# Engineering an antibody Fv against a chalcone isomerase family protein

The target is a chalcone isomerase family protein from Comamonadaceae.

Target sequence: MAGEGVLRFLGFEIYRARLWVQPGFDADNYTAQPLALELTYQRNFTAEAIAKRSIEEMRRVGSFTPQQATGWQQALQAALPDVKPGDRLLGLYQPGAGAVFKMGGRVVGEVPDAEFSRLFFGIWLSPQTSEPGLRQALIAMTRPAGQP

Starting Fv, numbered sequentially along each chain: VH: EVKLHQSGAELVNPGASVKISCKAPGYSFTKGSIEWVKQRPGHGLEWIGEIDPKNGKTNYNEKFKDKATFTADTSSNTAYMQLSSLTSDDSAVYYCAKGKFRYWGQGTTVTVSS VL: DIELTQSPSSMYASLGERVTITCKASQDIINLLNWFQQKPGKSPKTLIYHADILKDGVPSRFSGSGSGQDYSLIISSLEFEDMGIYYCLQTSLQPYTFGGGTKLELK

Predicted structure:
Amino acid sequence: MAGEGVLRFLGFEIYRARLWVQPGFDADNYTAQPLALELTYQRNFTAEAIAKRSIEEMRRVGSFTPQQATGWQQALQAALPDVKPGDRLLGLYQPGAGAVFKMGGRVVGEVPDAEFSRLFFGIWLSPQTSEPGLRQALIAMTRPAGQP
Amino acid sequence: EVKLHQSGAELVNPGASVKISCKAPGYSFTKGSIEWVKQRPGHGLEWIGEIDPKNGKTNYNEKFKDKATFTADTSSNTAYMQLSSLTSDDSAVYYCAKGKFRYWGQGTTVTVSS
Amino acid sequence: DIELTQSPSSMYASLGERVTITCKASQDIINLLNWFQQKPGKSPKTLIYHADILKDGVPSRFSGSGSGQDYSLIISSLEFEDMGIYYCLQTSLQPYTFGGGTKLELK
Repeated sequence: MAGEGVLRFLGFEIYRARLWVQPGFDADNYTAQPLALELTYQRNFTAEAIAKRSIEEMRRVGSFTPQQATGWQQALQAALPDVKPGDRLLGLYQPGAGAVFKMGGRVVGEVPDAEFSRLFFGIWLSPQTSEPGLRQALIAMTRPAGQP
Repeated sequence: EVKLHQSGAELVNPGASVKISCKAPGYSFTKGSIEWVKQRPGHGLEWIGEIDPKNGKTNYNEKFKDKATFTADTSSNTAYMQLSSLTSDDSAVYYCAKGKFRYWGQGTTVTVSS
Repeated sequence: DIELTQSPSSMYASLGERVTITCKASQDIINLLNWFQQKPGKSPKTLIYHADILKDGVPSRFSGSGSGQDYSLIISSLEFEDMGIYYCLQTSLQPYTFGGGTKLELK
């Protein structure tokens, strides 16, 4: 585990996030190595709401067409369950592959697009994230560039 | 189901080059990396490298970096591997794969004559 | 480079028998392990990806398990069409590497 943090909105905990990586993970080049991100939700959200918010946040990470946005939102909404407090959603990333989602040890969905996957995990791991404090908490145990 | 179609068998002279094609469905071609694999009888399987068709970025196994060159053509949904300076050691079956090896091409046999 | 050691290198088994094939990695590969089958003269056919996810269209008698460095492919009840060579493959760290294979033959 490389770190753990909490996303809050207006003082309320939304989810806890945990990041798992291999030794030697470079947070400044997160798309080059596999990783897993687990969200433990603290509130109810529909898959539709999660997908919409995710596409909005991906705009901070990189550029994509309106056609990609529509298709990715629909695919992500179809791949995710509705969540309630205590639900753990595990997202799996490997370079050059799409995103795979697990809950309770079972695959619940996937979005088979490598560009989507890079941008999606960038929501938490890109320097352009809307939550730089959460990013720092998630990568706290990784080695910064230039340290042995 | 992603179906990958590779070009046909090649019989070539030592020192020549050969270019193998791998065609993917248009809906999936740019959505992930294309992997290239070498298989020789008695030598197992070896990863040659990969190309991301969206941006053209390549990663080569160091063992093959002076042997193989990858390209991708999004207009035809076809990836290519060129093998250069062929020797008898290059005689093998070559596969393309997609979806991090969830889908495999049918293979292309390359035979380098003595 | 990550070495994958498959065991056994070959085996005989009877129809209906439970078969277990193992793959040991030289380091933690975080479940980024595929299993595929290859029949003579044919292309590989992936059975399991991500260590334990059954690929669509693969019979449910196939399953995968393991974590860290130790992984297994299980055939719960061997059928005639299951003969062939089985390989593991890791995608956690480039260069991606393959196990040496396990040849499964009918007793």

Every structure and outcome here is a computed prediction, and no binding has been measured.

## The light-chain loops and their heavy-chain partners

The first candidate carries light-chain S92I, in CDR-L3, where serine only grazes target Gln22 and Pro34. According to the prediction, S92I makes the binder much worse at holding the target. The variant cannot be placed reliably, so its contacts are unknown, though a branched side chain may be too bulky here. The starting design remains the incumbent, the best design so far.

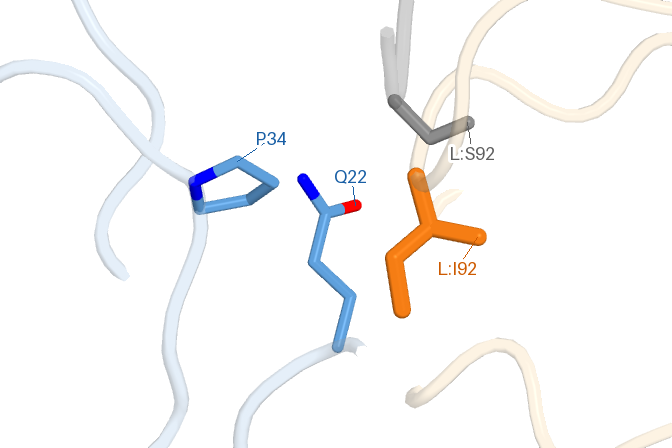
Light-chain S92I, with the old side chain in gray, the new one in orange, and target Gln22 and Pro34 in blue. These views use one predicted model apiece and draw its polar contacts as dashes; the description keeps to bonds found in a majority of the models.

Light-chain D52T replaces a CDR-L2 aspartate that forms a salt bridge with Lys102, on a target strand. This substitution is expected to lower affinity sharply. No dependable complex emerges, plausibly because neutral threonine cannot supply the charge that pairs with the lysine.

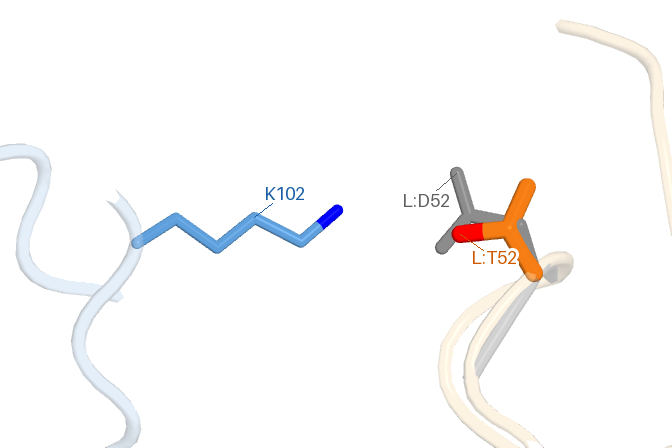
Light-chain D52T, overlaid on the incumbent's pose beside target Lys102.

The next candidate combines heavy-chain S33L + light-chain Y49M. Ser33, in CDR-H1, shares a backbone-to-backbone hydrogen bond with target Gly96, while framework Tyr49 brushes target Glu110. Predicted binding trails far behind that of the incumbent, and the binding geometry is uncertain. Leucine might crowd the close approach of the two backbones, but neither substitution is tested alone.

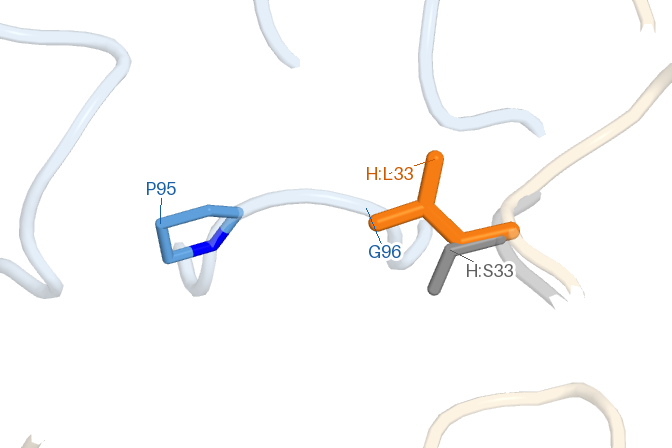
Heavy-chain S33L, overlaid on the incumbent's pose beside target Pro95 and Gly96.

Consider light-chain T91I+S92N, in CDR-L3, where Thr91 hydrogen-bonds to target Gln94 and Ser92 lies at the edge of target Gln22 and Pro34. The pair tends to worsen modelled binding greatly and leaves no trustworthy structure. Isoleucine lacks threonine's hydroxyl, which offers one explanation, although the asparagine could also contribute.

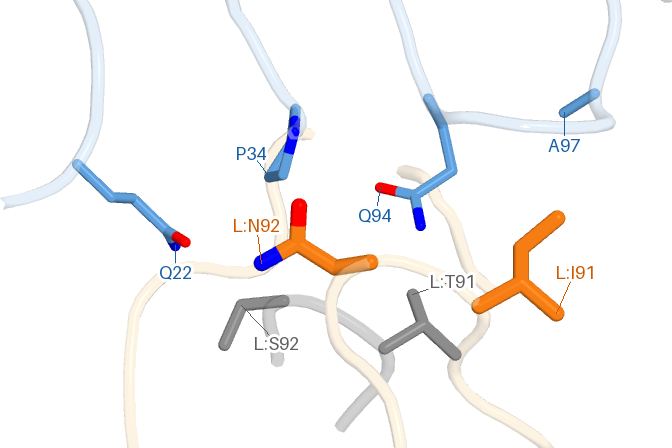
Light-chain T91I+S92N with target Gln22, Pro34, Gln94 and Ala97.

Light-chain I53V shortens a CDR-L2 side chain that rests against target Val107. According to the prediction, it makes the binder no better or worse at holding the target. Valine still reaches Val107, and light-chain His50 gains contact with target Val100. The extra carbon of isoleucine seems dispensable, but without a clear gain the incumbent stays.

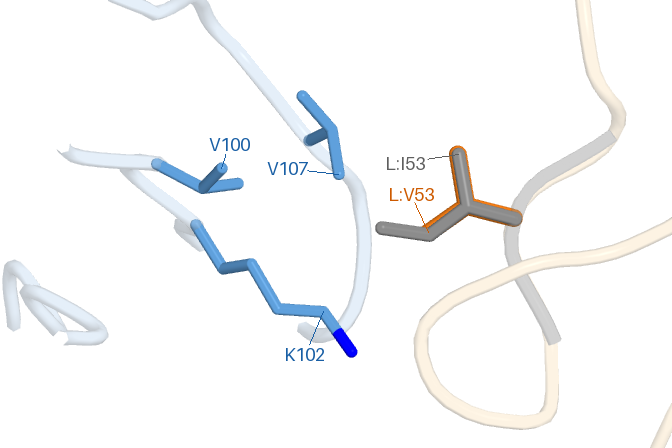
Light-chain I53V with target Val100, Lys102 and Val107.

Heavy-chain D52W+K100S removes two charges. Asp52, in CDR-H2, forms a salt bridge with target Arg118, while Lys100, in CDR-H3, lies along target Gln94 and hydrogen-bonds to the backbone of Pro95. The pair is expected to lower affinity steeply. With no reliable placement to inspect, the lost charge pair, the bulk of tryptophan and the short reach of serine all remain possible causes.

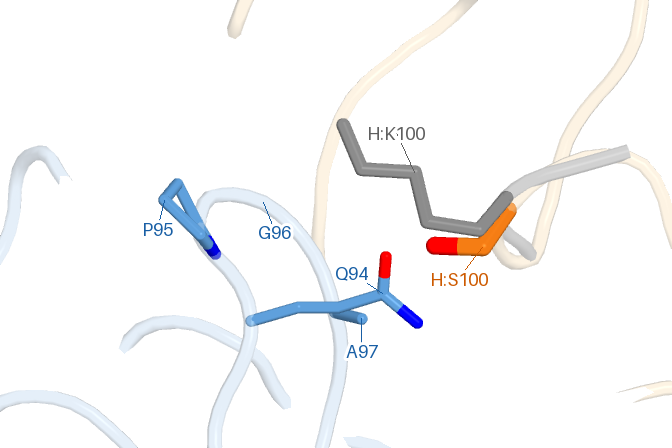
Heavy-chain K100S, overlaid on the incumbent's pose beside target Gln94, Pro95, Gly96 and Ala97.

Light-chain H50F exchanges one ring for another in CDR-L2, where histidine leans on target Leu92. Computed binding by the H50F variant falls far short of the incumbent's, and its contacts cannot be assigned with confidence. Phenylalanine looks like a natural partner for leucine, so the result suggests that the polarity of histidine matters too.

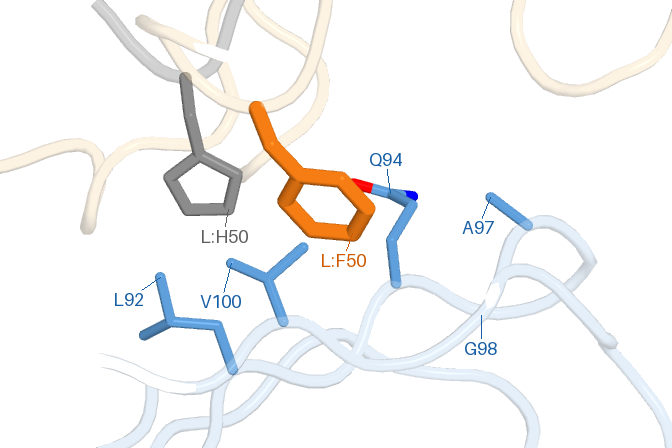
Light-chain H50F with target Leu92, Gln94 and Val100.

## The heavy chain around target Gly96 and Ala97

Consider heavy-chain G32L, at a CDR-H1 glycine that scarcely reaches target Gly96 and Ala114. It tends to improve predicted binding greatly, and this candidate becomes the incumbent. Leucine settles against target Ala97, while neighbouring heavy-chain Ser33 gains packing against Gly96 and another hydrogen bond to its backbone. The new side chain probably fills space that glycine leaves empty, and replacing a flexible glycine may also steady the loop.

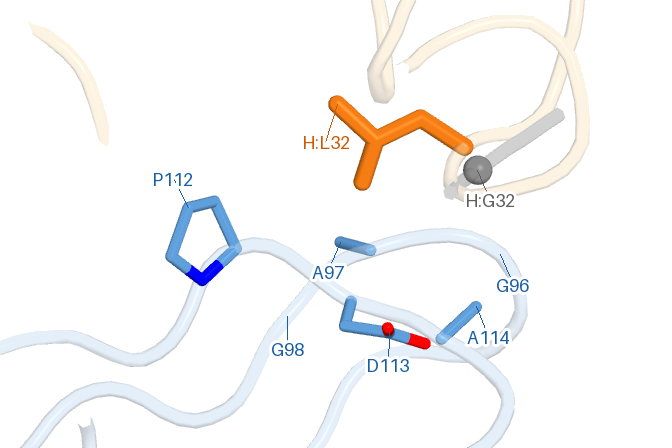
Heavy-chain G32L with target Gly96, Ala97, Pro112 and Ala114.

Heavy-chain D52Y puts an aromatic ring in place of the aspartate paired with target Arg118. According to the prediction, it makes the binder worse at holding the target. Tyrosine lies against target Pro95 and Gly96 instead, and the salt bridge from heavy-chain Lys54 to target Glu115 also disappears. The added packing apparently does not repay the loss of two charge pairs with the target's helical residues.

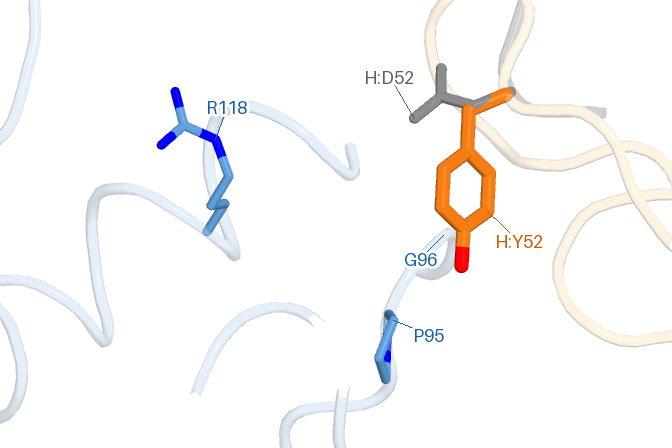
Heavy-chain D52Y with target Pro95, Gly96 and Arg118.

Heavy-chain L32Y replaces the newly installed leucine, which touches target Ala97. This substitution is expected to reduce affinity substantially. The model finds no well-defined complex, so contacts offer no explanation, but a broad, rigid ring may fit this space less well than leucine.

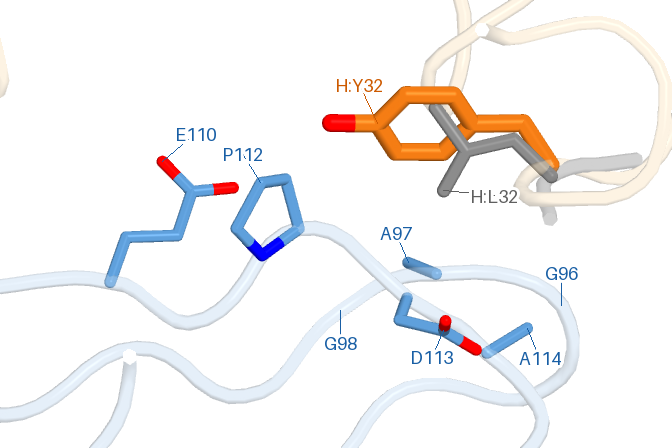
Heavy-chain L32Y with target Gly96, Ala97, Pro112 and Ala114.

Heavy-chain L32R exchanges the same leucine, beside target Ala97, for a long, charged side chain. Predicted binding by this variant trails that of the incumbent. Arginine touches both Ala97 and target Pro112, and heavy-chain Lys100 now reaches Ala97 as well. Wider contact need not be favourable: placing a charge against nonpolar residues probably costs more in lost hydration than the packing returns.

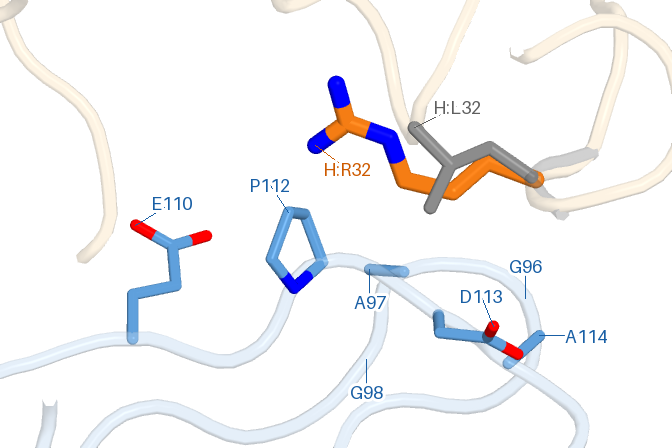
Heavy-chain L32R with target Ala97, Glu110, Pro112 and Asp113.

## CDR-L3 and the facing target loops

Consider light-chain L93R, at a leucine that makes no lasting contact with the target. It tends to improve modelled binding and joins heavy-chain G32L in the incumbent. Arginine hydrogen-bonds to the backbone of target Pro23. Its length and hydrogen-bond donors probably let it use a carbonyl oxygen to which leucine has nothing to offer.

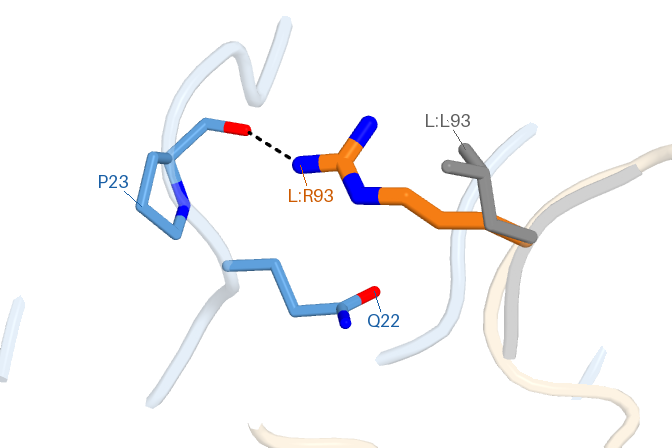
Light-chain L93R with target Gln22 and Pro23.

Light-chain S92Y enlarges the adjacent serine, which only skims target Gln22 and Pro34. According to the prediction, S92Y makes the binder much worse at holding the target. Tyrosine presses against Gln22, but light-chain Ile30 loses Pro34 and light-chain Arg93 loses its bond to target Pro23. Taken with S92I, this suggests that position 92 must stay small for its neighbours to reach their partners.

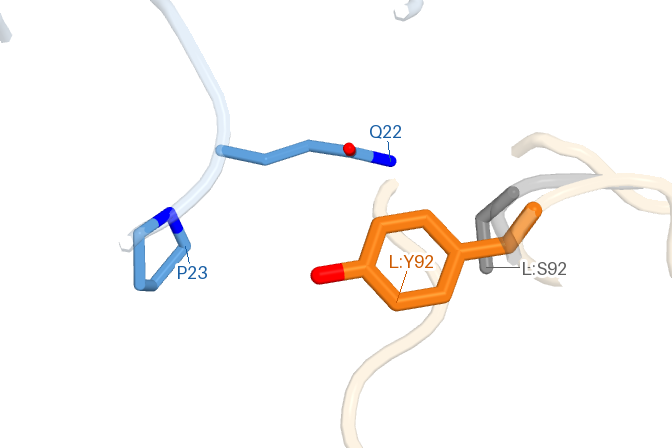
Light-chain S92Y with target Gln22 and Pro23.

Light-chain T91Y replaces the threonine that hydrogen-bonds to target Gln94. The substitution is expected to lower affinity. Tyrosine lies against Gln94, and the hydrogen bond now comes from the binder's backbone. A hydroxyl held close to the main chain seems to serve this glutamine better than one at the far end of a ring.

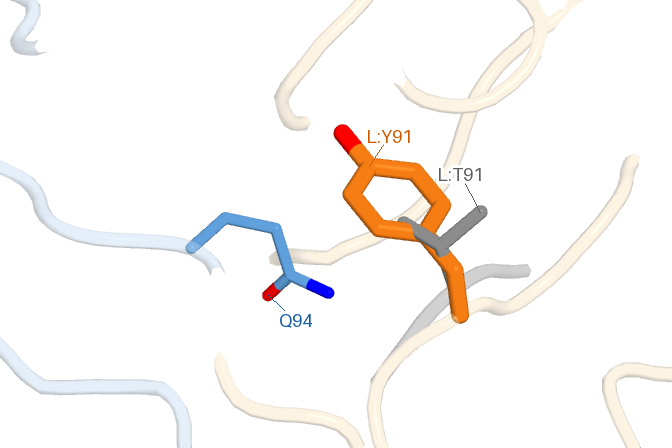
Light-chain T91Y with target Gln94.

## CDR1 and CDR2 of both chains

The next candidate carries heavy-chain K54Y + light-chain L32V. In the incumbent, Lys54 of CDR-H2 forms a salt bridge with target Glu115, and Leu32 of CDR-L1 rests on target Pro34. Predicted binding surpasses that of the incumbent, and both substitutions are carried forward.

Tyr54 lies against Glu115 and hydrogen-bonds to target Gln68, while Val32 touches both Pro34 and target Gln94. Elsewhere, heavy-chain Lys100 reaches target Ala97, light-chain Ile30 reaches target Val21, and the backbone of light-chain Asp28 bonds to target Gln22. Tyrosine may usefully span two helical residues, and the smaller valine may let the light chain sit closer, but their contributions cannot be separated.

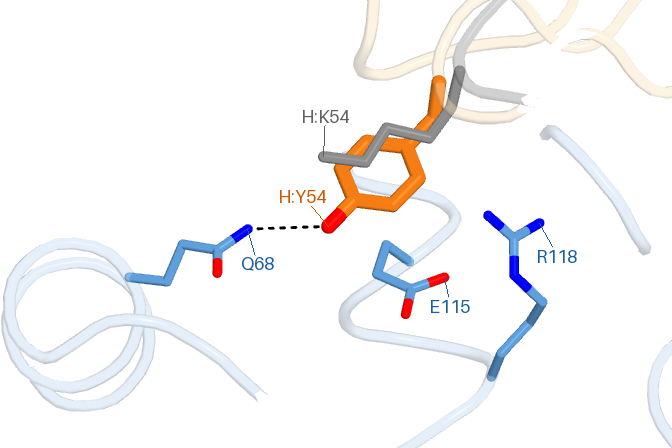
Heavy-chain K54Y with target Gln68, Glu115 and Arg118.

Consider light-chain H50Y, at the histidine that contacts target Leu92. It tends to leave predicted binding about the same, so the incumbent keeps histidine. Tyrosine touches target Leu92, Gln94 and Val100 and hydrogen-bonds to the Gln94 backbone. However, light-chain Ile30 loses target Val21 and light-chain Val32 loses Gln94, so gains and losses may cancel. The contrast with phenylalanine supports a need for a polar group on this ring, although the two substitutions are made in different backgrounds.

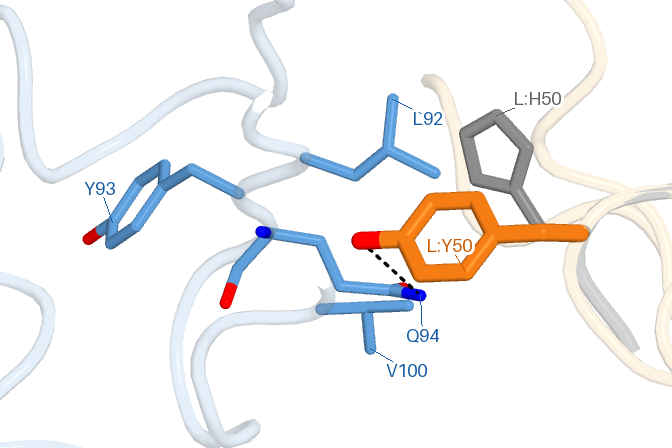
Light-chain H50Y with target Leu92, Tyr93, Gln94 and Val100.

Heavy-chain L32Y is now made in the present incumbent, whose leucine contacts target Ala97 and Pro112. According to the prediction, it makes the binder worse at holding the target. Tyrosine keeps both contacts, but heavy-chain Ser33 loses its side-chain hydrogen bond to the target Gly96 backbone, and light-chain Tyr49 loses one to target Glu110. The ring appears to fit only by disturbing other interactions.

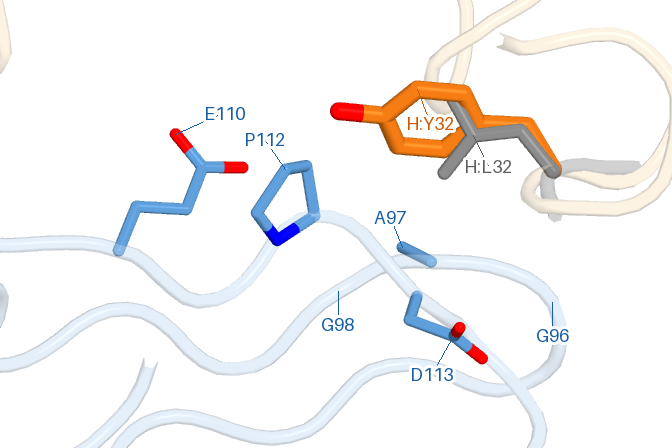
Heavy-chain L32Y with target Gly96, Ala97, Glu110 and Pro112.

## The whole interface

The best design overall carries heavy-chain G32L+K54Y and light-chain L32V+L93R. It is predicted to bind far better than the starting Fv, and its interface is modelled with confidence.

Final sequence: VH: EVKLHQSGAELVNPGASVKISCKAPGYSFTKLSIEWVKQRPGHGLEWIGEIDPYNGKTNYNEKFKDKATFTADTSSNTAYMQLSSLTSDDSAVYYCAKGKFRYWGQGTTVTVSS VL: DIELTQSPSSMYASLGERVTITCKASQDIINVLNWFQQKPGKSPKTLIYHADILKDGVPSRFSGSGSGQDYSLIISSLEFEDMGIYYCLQTSRQPYTFGGGTKLELK

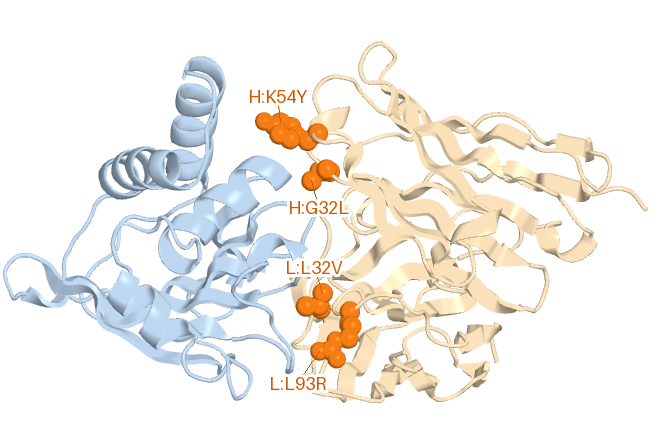
The final complex, with the target in pale blue, the binder in pale orange, and side chains that differ from the start as orange spheres.

The predictions favour a binder that holds the target loop from Gln94 to Ala97 with both chains. On the heavy chain, this means an aliphatic side chain at position 32, where leucine outperforms glycine, arginine and tyrosine, together with Ser33 and Lys100 bonding to the loop's backbone. On the light chain, it means a compact hydroxyl side chain, Thr91, facing Gln94.

Around that loop, the predictions favour keeping complementary charges: light-chain Asp52 with target Lys102, and heavy-chain Asp52 with target Arg118. Heavy-chain Arg102 also pairs with target Glu110, although no candidate tests it. Against the target strands, light-chain position 50 suits a ring that can hydrogen-bond, histidine or tyrosine, and position 53 accepts isoleucine or valine. A long donor, light-chain Arg93, is favoured beside target Pro23, while heavy-chain Tyr54 and light-chain Val32 are supported only as a pair.

The predictions argue against removing either aspartate at position 52, placing phenylalanine at light-chain position 50, or enlarging light-chain Thr91 or Ser92, the latter of which hydrogen-bonds to target Gln22 in the final model. They favour added bulk where it gains a contact and leaves the neighbouring interactions in place.